A methionine on a loop of proteasome assembly chaperone 3 sits beside a sheet rich in leucine, valine and threonine. Together they form the largely nonpolar site covered by a 78-residue helical minibinder.

Target sequence: MRSAHLYAPPGRRKACGSSPDRRRRRERLLGRQGPIPAMATQAIPVSKQTREAVCGIPTEVVCTSFGATILVVVTQYGKMGTLVSVEPDAVPDGINRTSWTTKVLLGKDEPLVHISAKHLVTLVSQEAGNKAVLLAMALKDKSIEGIRRLKELIHQCRVW

Starting binder: MEEFERVLATLDPAAIRRFFAENPEQMRRLVERMQREQDREGSPFPRRLFRAGFRVLATVLMLLAEFRRAEEEERRRQ

Predicted structure:
């Protein structure tokens, strides 16, 4: 596990130009501050989106791949709603993972949020090769049929 | 108007990342703003993020997730 945080280019000593070549070096003396590879080196994330009505409710879905993390956004009234991290539990080996850990990072932490998040994106995590999923969801309809349709829309936006 | 709103209006993911890295208290204010507004249907701030373009939206969400995970980790070390 690397403590990769920022690719810190504080070497913008001062120039209206960019001076990346000496400053990005500040102290790349390894050993105290690792880089943050996913954020500093990601070029352009792959993204797909769709808008459809789900059980009569206007719905937007966006999926983006950030390499180690898949971002999924599902909103039914123009809000980001609750932000939930969905991560597969560590297992020695297995084609089918049987458990995921969910954490509410923003919004009200209620049991239905965890349940809905797992229903919506567990397959995403599995199909992406056991990647973490960051889910932003704002749902009006949490019925089983609404969730099933949302899963179909998420698959239409597959970027994994 | 909070300073983070000006940075978000630049629509520049790199500037946004740099601003929040240099101003972690502004990230907390963004979190507070979003929590306050998520209970209001049709709130303009989340809609502006959605319309700012997908790269901006994704950047903000990933930064927010990183911030909340770091807060939790720091709290556990206390």
């Amino acid at each position: 596990m690397r403590s990769a945080h920022l690719y810190a280019p504080p070497g913008r000593r001062k120039a209206c130009g960019s001076s990346p070549d000496r400053r990005r070096r500040r102290e790349r003396l390894l050993g105290r501050q690792g880089p943050i590879p996913a954020m500093a080196t990601q070029a352009i994330p792959v993204s797909k989106q769709t808008r459809e009505a789900v059980c009569g409710i206007p719905t937007e879905v966006v999926c983006t791949s950030f390499g180690a993390t898949i971002l999924v956004v599902v909103t039914q009234y123009g809000k980001m709603g609750t932000l939930v991290s969905v991560e597969p539990d560590a297992v020695p080996d297995g084609i089918n993972r049987t458990s995921w850990t969910t954490k509410v990072l923003l919004g009200k932490d209620e049991p239905l949020v965890h349940i809905s998040a797992k229903h919506l994106v567990t397959l995403v995590s599995q199909e992406a090769g056991n990647k973490a999923v960051l889910l932003a969801m704002a749902l009006k309809d949490k019925s089983i049929e609404g969730i099933r349709r949302l899963k179909e829309l998420i698959h239409q936006c597959r970027v994994w | 108007m909070e300073e983070f709103e000006r940075v978000l209006a630049t629509l520049d993911p790199a500037a946004i990342r740099r601003f929040f890295a240099e101003n972690p208290e502004q990230m907390r204010r963004l979190v507070e703003r979003m929590q306050r507004e998520q209970d209001r249907e049709g709130s303009p701030f989340p809609r502006r993020l959605f319309r700012a373009g997908f790269r901006v939206l994704a950047t903000v969400l990933m930064l927010l997730a990183e911030f909340r995970r770091a807060e939790e980790e720091e709290r556990r070390r206390q």

All structures and binding effects here are computed, and none is measured. Each step edits the best binder so far, called the reference, and is compared with it.

## Step 1: Position 64

Would L to V at position 64 be a gain or a loss for binding?

Prediction: A gain, and this becomes the reference. Both side chains rest against the target's L83 and L106. The shorter valine may let helix 5 settle differently: the binder shifts, and its Q35 and Q38 gain hydrogen bonds to the backbone of target G107 and G81, respectively.

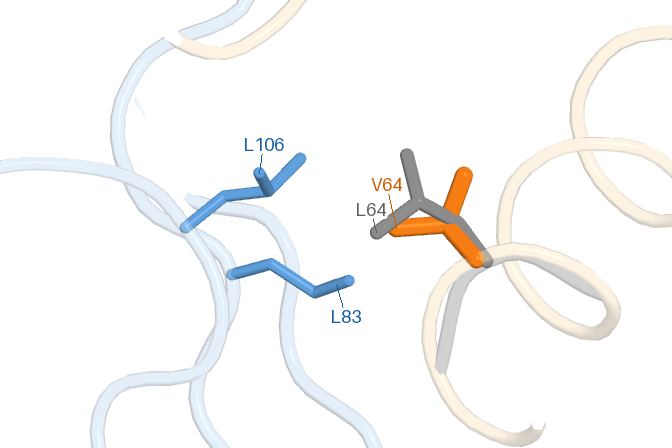
L to V at position 64, with the old side chain overlaid in gray, the new one in orange and target L83 and L106 in blue. These views use one predicted model apiece and draw its polar contacts as dashes; only those that persist from model to model count as bonds in the text.

## Step 2: Positions 4 and 54

Can F to Y at position 4, with F to R at position 54, be regarded as beneficial?

Prediction: Yes, and both edits carry forward. Position 4, in helix 1, has no lasting target contact either way. In helix 5, F54 lies against target S47 and V62, while arginine keeps V62 and hydrogen-bonds to Q49 as the binder shifts. Its long stem and polar tip plausibly suit this mixed surface, though neither edit is tested alone.

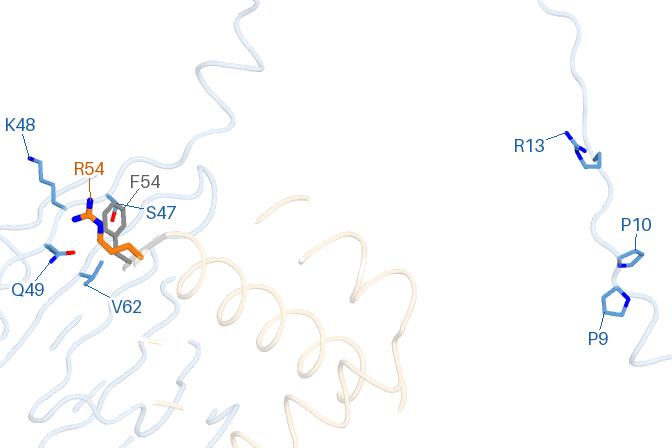
F to R at position 54, with target residues including S47, Q49 and V62.

## Step 3: Position 46

Is P to I at position 46 neutral as far as binding goes?

Prediction: No, it's beneficial, and the reference now includes it. Both residues touch target M80 from helix 4. The binder repositions, adding hydrogen bonds from its Q38 backbone to that of M80, and from its R54 to target S47. Removing proline's rigid ring may allow this fit.

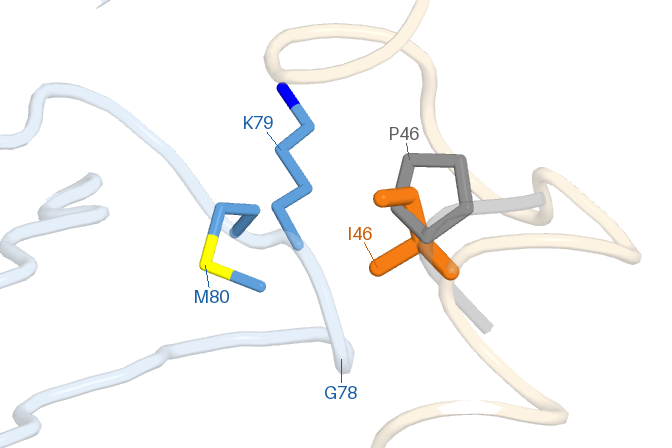
P to I at position 46, with target G78, K79 and M80.

## Step 4: Position 39

Would F in place of aspartate, D to F at position 39, be a gain or a loss?

Prediction: A loss, so D39 stays. This loop residue trades a salt bridge with target K79 for contact with G81, T82 and G107. Either the missing charge or the added bulk could be responsible.

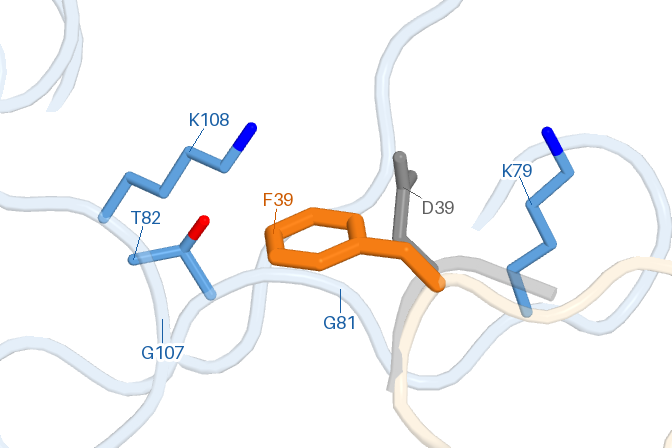
D to F at position 39, with target K79, G81, T82 and G107.

## Step 5: Position 57

Does L to F at position 57 help engage the target?

Prediction: No, it is inconsequential, and L57 stays. The ring keeps leucine's contact with target V73 and reaches M80, but binder Q38 loses its backbone hydrogen bond to M80. These effects may cancel.

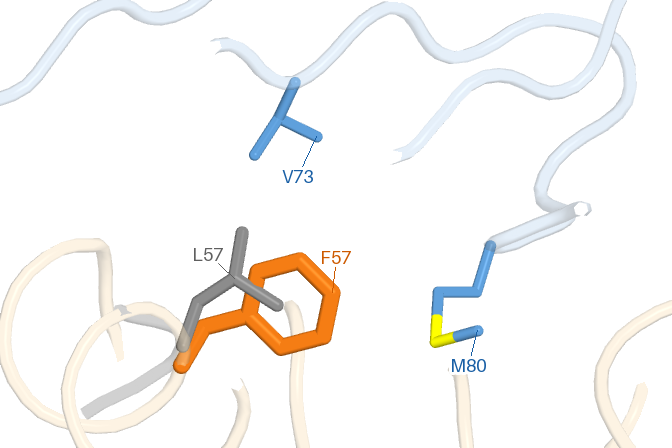
L to F at position 57, with target V73 and M80.

## Step 6: Position 38

Is Q to V at position 38 a neutral change?

Prediction: Yes, and the reference stands. Valine touches target L106 in place of G107 and preserves both hydrogen bonds to M80 and G81. Those bonds use the backbone of helix 3, which probably explains why glutamine's side chain is replaceable.

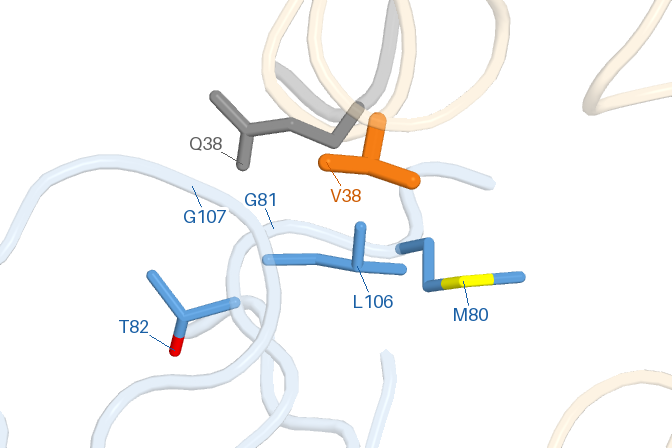
Q to V at position 38, with target M80, G81, L106 and G107.

## Step 7: Position 39

Would binding gain or lose from D to N at position 39?

Prediction: Neither, so D39 remains. Asparagine, similar in size but uncharged, gives up the salt bridge and only grazes target K79. The charge thus looks dispensable, pointing to the bulky ring as the problem in step 4.

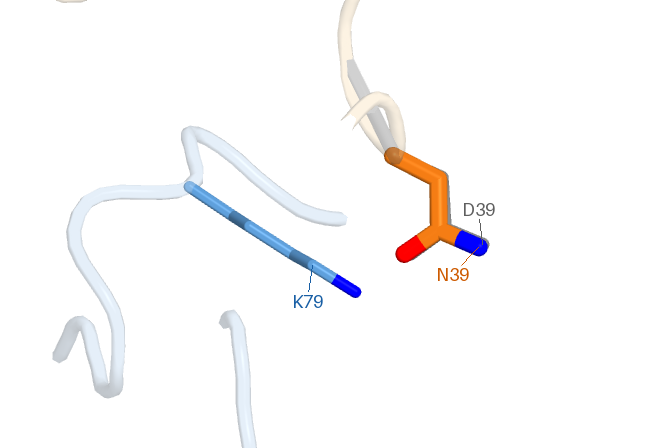
D to N at position 39, with target K79.

## Step 8: Position 41

Can E to V at position 41 be counted as beneficial?

Prediction: No, it makes little difference and is set aside. The binder shifts, but either loop residue leans on target K79. Glutamate forms no salt bridge there in the reference, so its charge may contribute little.

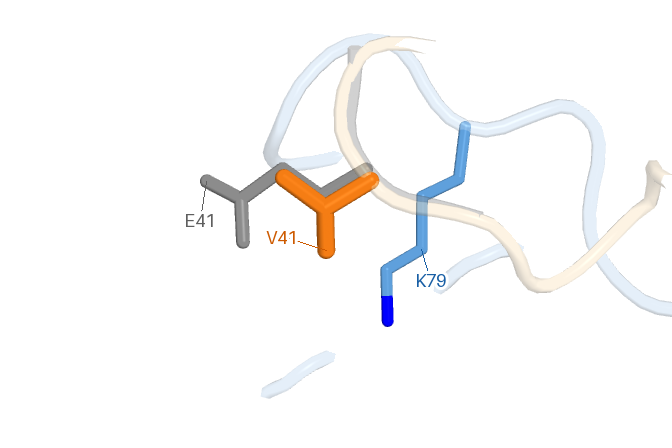
E to V at position 41, overlaid beside target K79.

## Step 9: Position 62

Is M to E at position 62 neutral for binding?

Prediction: Yes, and the reference keeps M62. Glutamate still meets target F66 but loses T69. Its carbon stem may substitute for part of methionine's nonpolar surface.

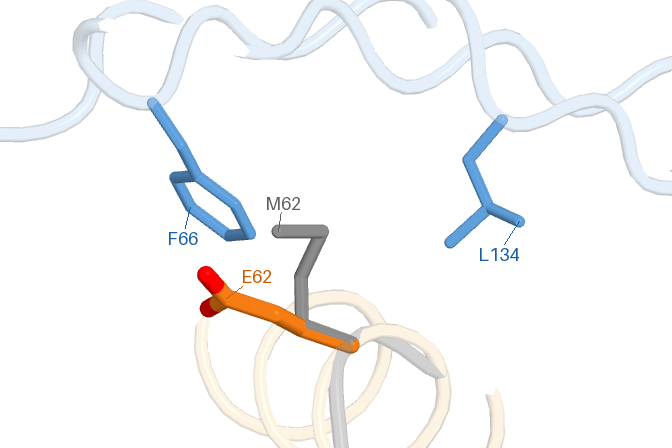
M to E at position 62, overlaid near target F66 and L134.

## Step 10: Position 55

Would R to H at position 55 be a gain or a loss?

Prediction: Neither one, so R55 stays. Arginine only brushes target I44, and histidine lies just as lightly on I44, P45 and S47. Binder R54 exchanges its hydrogen bonds to the S47 and Q49 side chains for one to the S47 backbone, apparently an acceptable alternative.

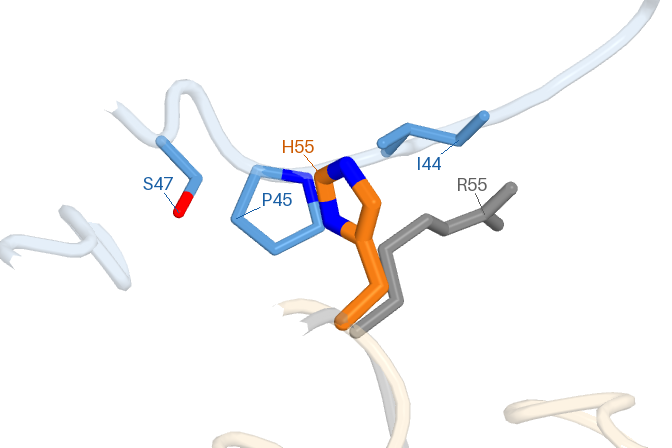
R to H at position 55, with target I44, P45 and S47.

## Step 11: Positions 38 and 39

Do Q to Y at position 38 and D to W at position 39 together benefit binding?

Prediction: No, they are detrimental, and both are dropped. Tyrosine meets target G81, T82 and L106, and tryptophan meets G107. But the binder shifts, losing both backbone hydrogen bonds to M80 and G81, along with the K79 salt bridge. Two large rings may crowd this target loop, though their separate effects are unknown.

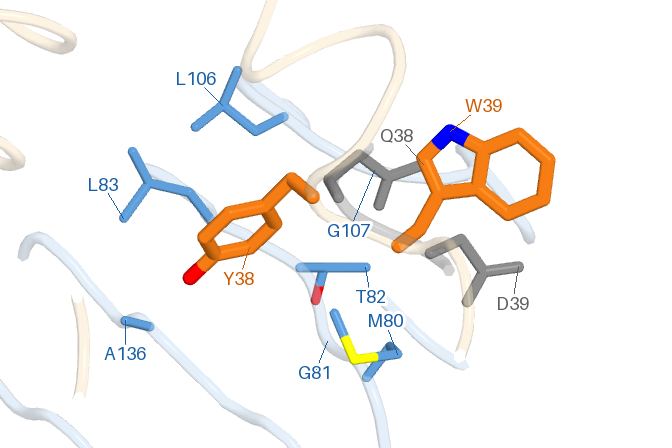
Q to Y at position 38 and D to W at position 39, overlaid near target M80, G81, T82, L106 and G107.

## Step 12: Positions 58 and 65

Is A to T at position 58, with A to W at position 65, a neutral change?

Prediction: Yes, and both alanines stay in helix 5. Threonine keeps target F66 but loses T64. Tryptophan extends beyond alanine's partner, L134, to target T69, S85, E87, L105 and A132. Meanwhile the binder moves and its Q38 loses hold of target M80, perhaps offsetting the broader contact.

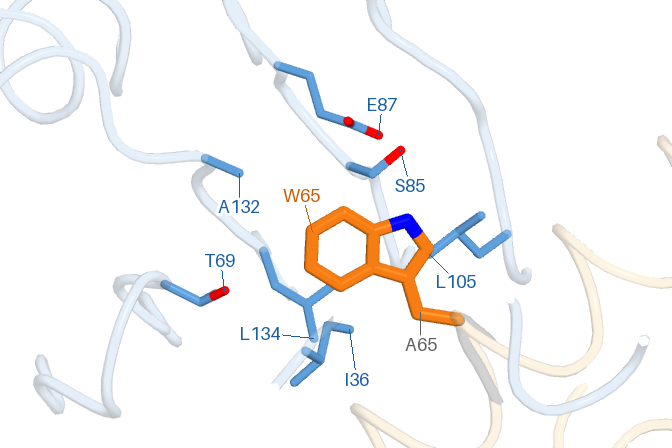
A to W at position 65, overlaid among target T69, S85, E87, L105, A132 and L134.

## Step 13: Positions 61 and 62

Would L to H at position 61, plus M to E at position 62, be a gain or a loss?

Prediction: A loss, and neither is kept. E62 again loses target T69, but that edit is neutral alone, which implicates histidine. H61 retains target L71 and M80 and adds L83 and A136. Burying a polar ring among these nonpolar residues probably costs more than the contacts return.

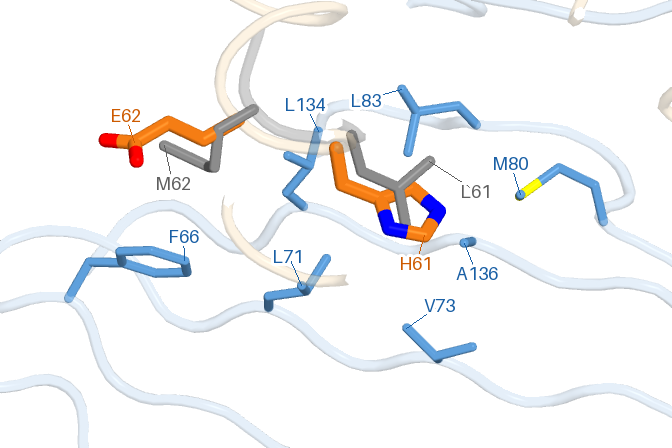
L to H at position 61 and M to E at position 62, with target F66, L71, M80, L83 and A136.

## Step 14: Position 61

Can L to P at position 61 be regarded as beneficial?

Prediction: No, it is strongly detrimental, so L61 stays. Leucine nestles against target L71 and M80, whereas proline hardly reaches L71, L83 and L134. Lacking a backbone NH, proline probably also disrupts helix 5.

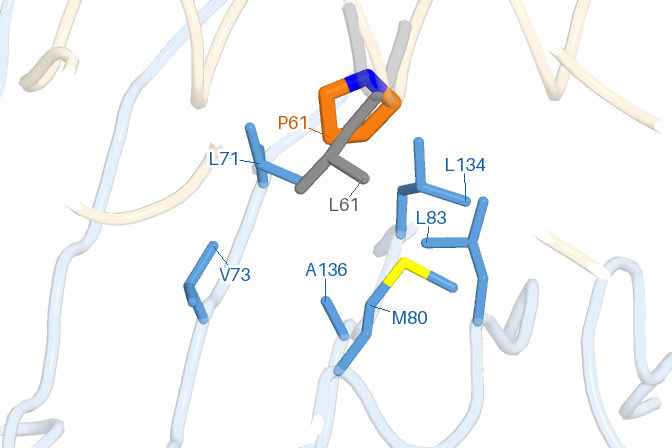
L to P at position 61, with target L71, M80, L83 and L134.

## Step 15: Positions 31 and 38

Are V to A at position 31 and Q to A at position 38 neutral together?

Prediction: Yes, and the reference is unchanged. Position 31, in helix 3, only skims target L106 either way. A38 loses the backbone hydrogen bond to target M80 but still touches that residue and bonds to G81, which seems sufficient.

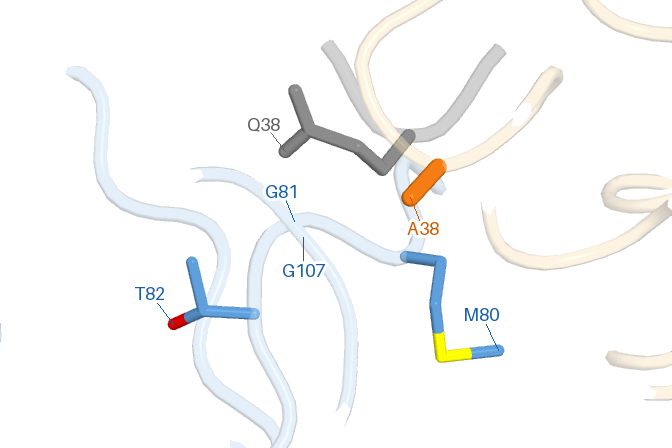
Q to A at position 38, with target M80, G81, T82 and G107.

## Step 16: Position 50

Would F to L at position 50 strengthen or weaken binding?

Prediction: Neither, and F50 stays in helix 4. The ring spans target V73, T75, K79 and M80, while leucine meets G78 and M80. New contacts from binder L49 and L57 to M80 may compensate.

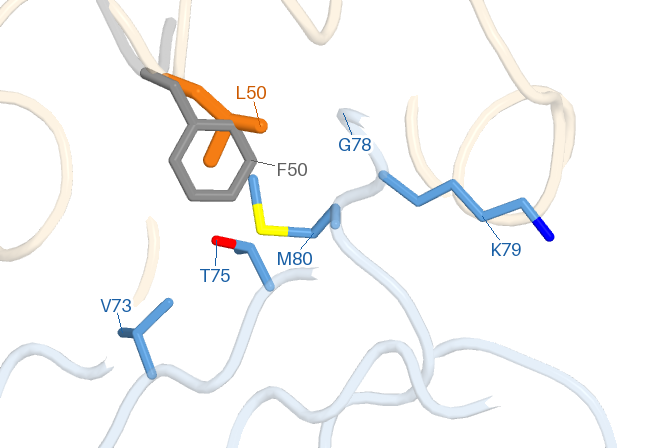
F to L at position 50, with target V73, T75, G78, K79 and M80.

## What this target wants

The best design is the reference from step 3, carrying Y4, I46, R54 and V64. It is predicted to bind far better than the start, with a confidently modelled interface.

Final binder: MEEYERVLATLDPAAIRRFFAENPEQMRRLVERMQREQDREGSPFIRRLFRAGRRVLATVLMLVAEFRRAEEEERRRQ

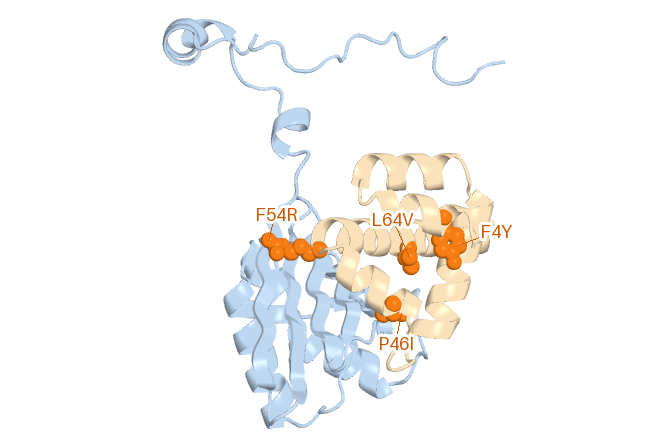
The final complex, with the target pale blue, the binder pale orange and side chains that differ from the start as orange spheres.

The predictions favor a nonpolar core around target M80 and the neighboring sheet: leucine at binder position 61, valine over leucine at 64, and isoleucine over proline at 46. Either leucine or phenylalanine serves at 50 and 57. Around that core, they favor a backbone at 38 that can hydrogen-bond to target G81 and, probably, arginine at 54 facing target S47 and Q49.

Charge appears optional at binder positions 39, 41 and 55, and extra contact alone does not ensure a predicted gain. The things to avoid are large aromatic rings at 39 and a polar ring or, above all, proline at 61.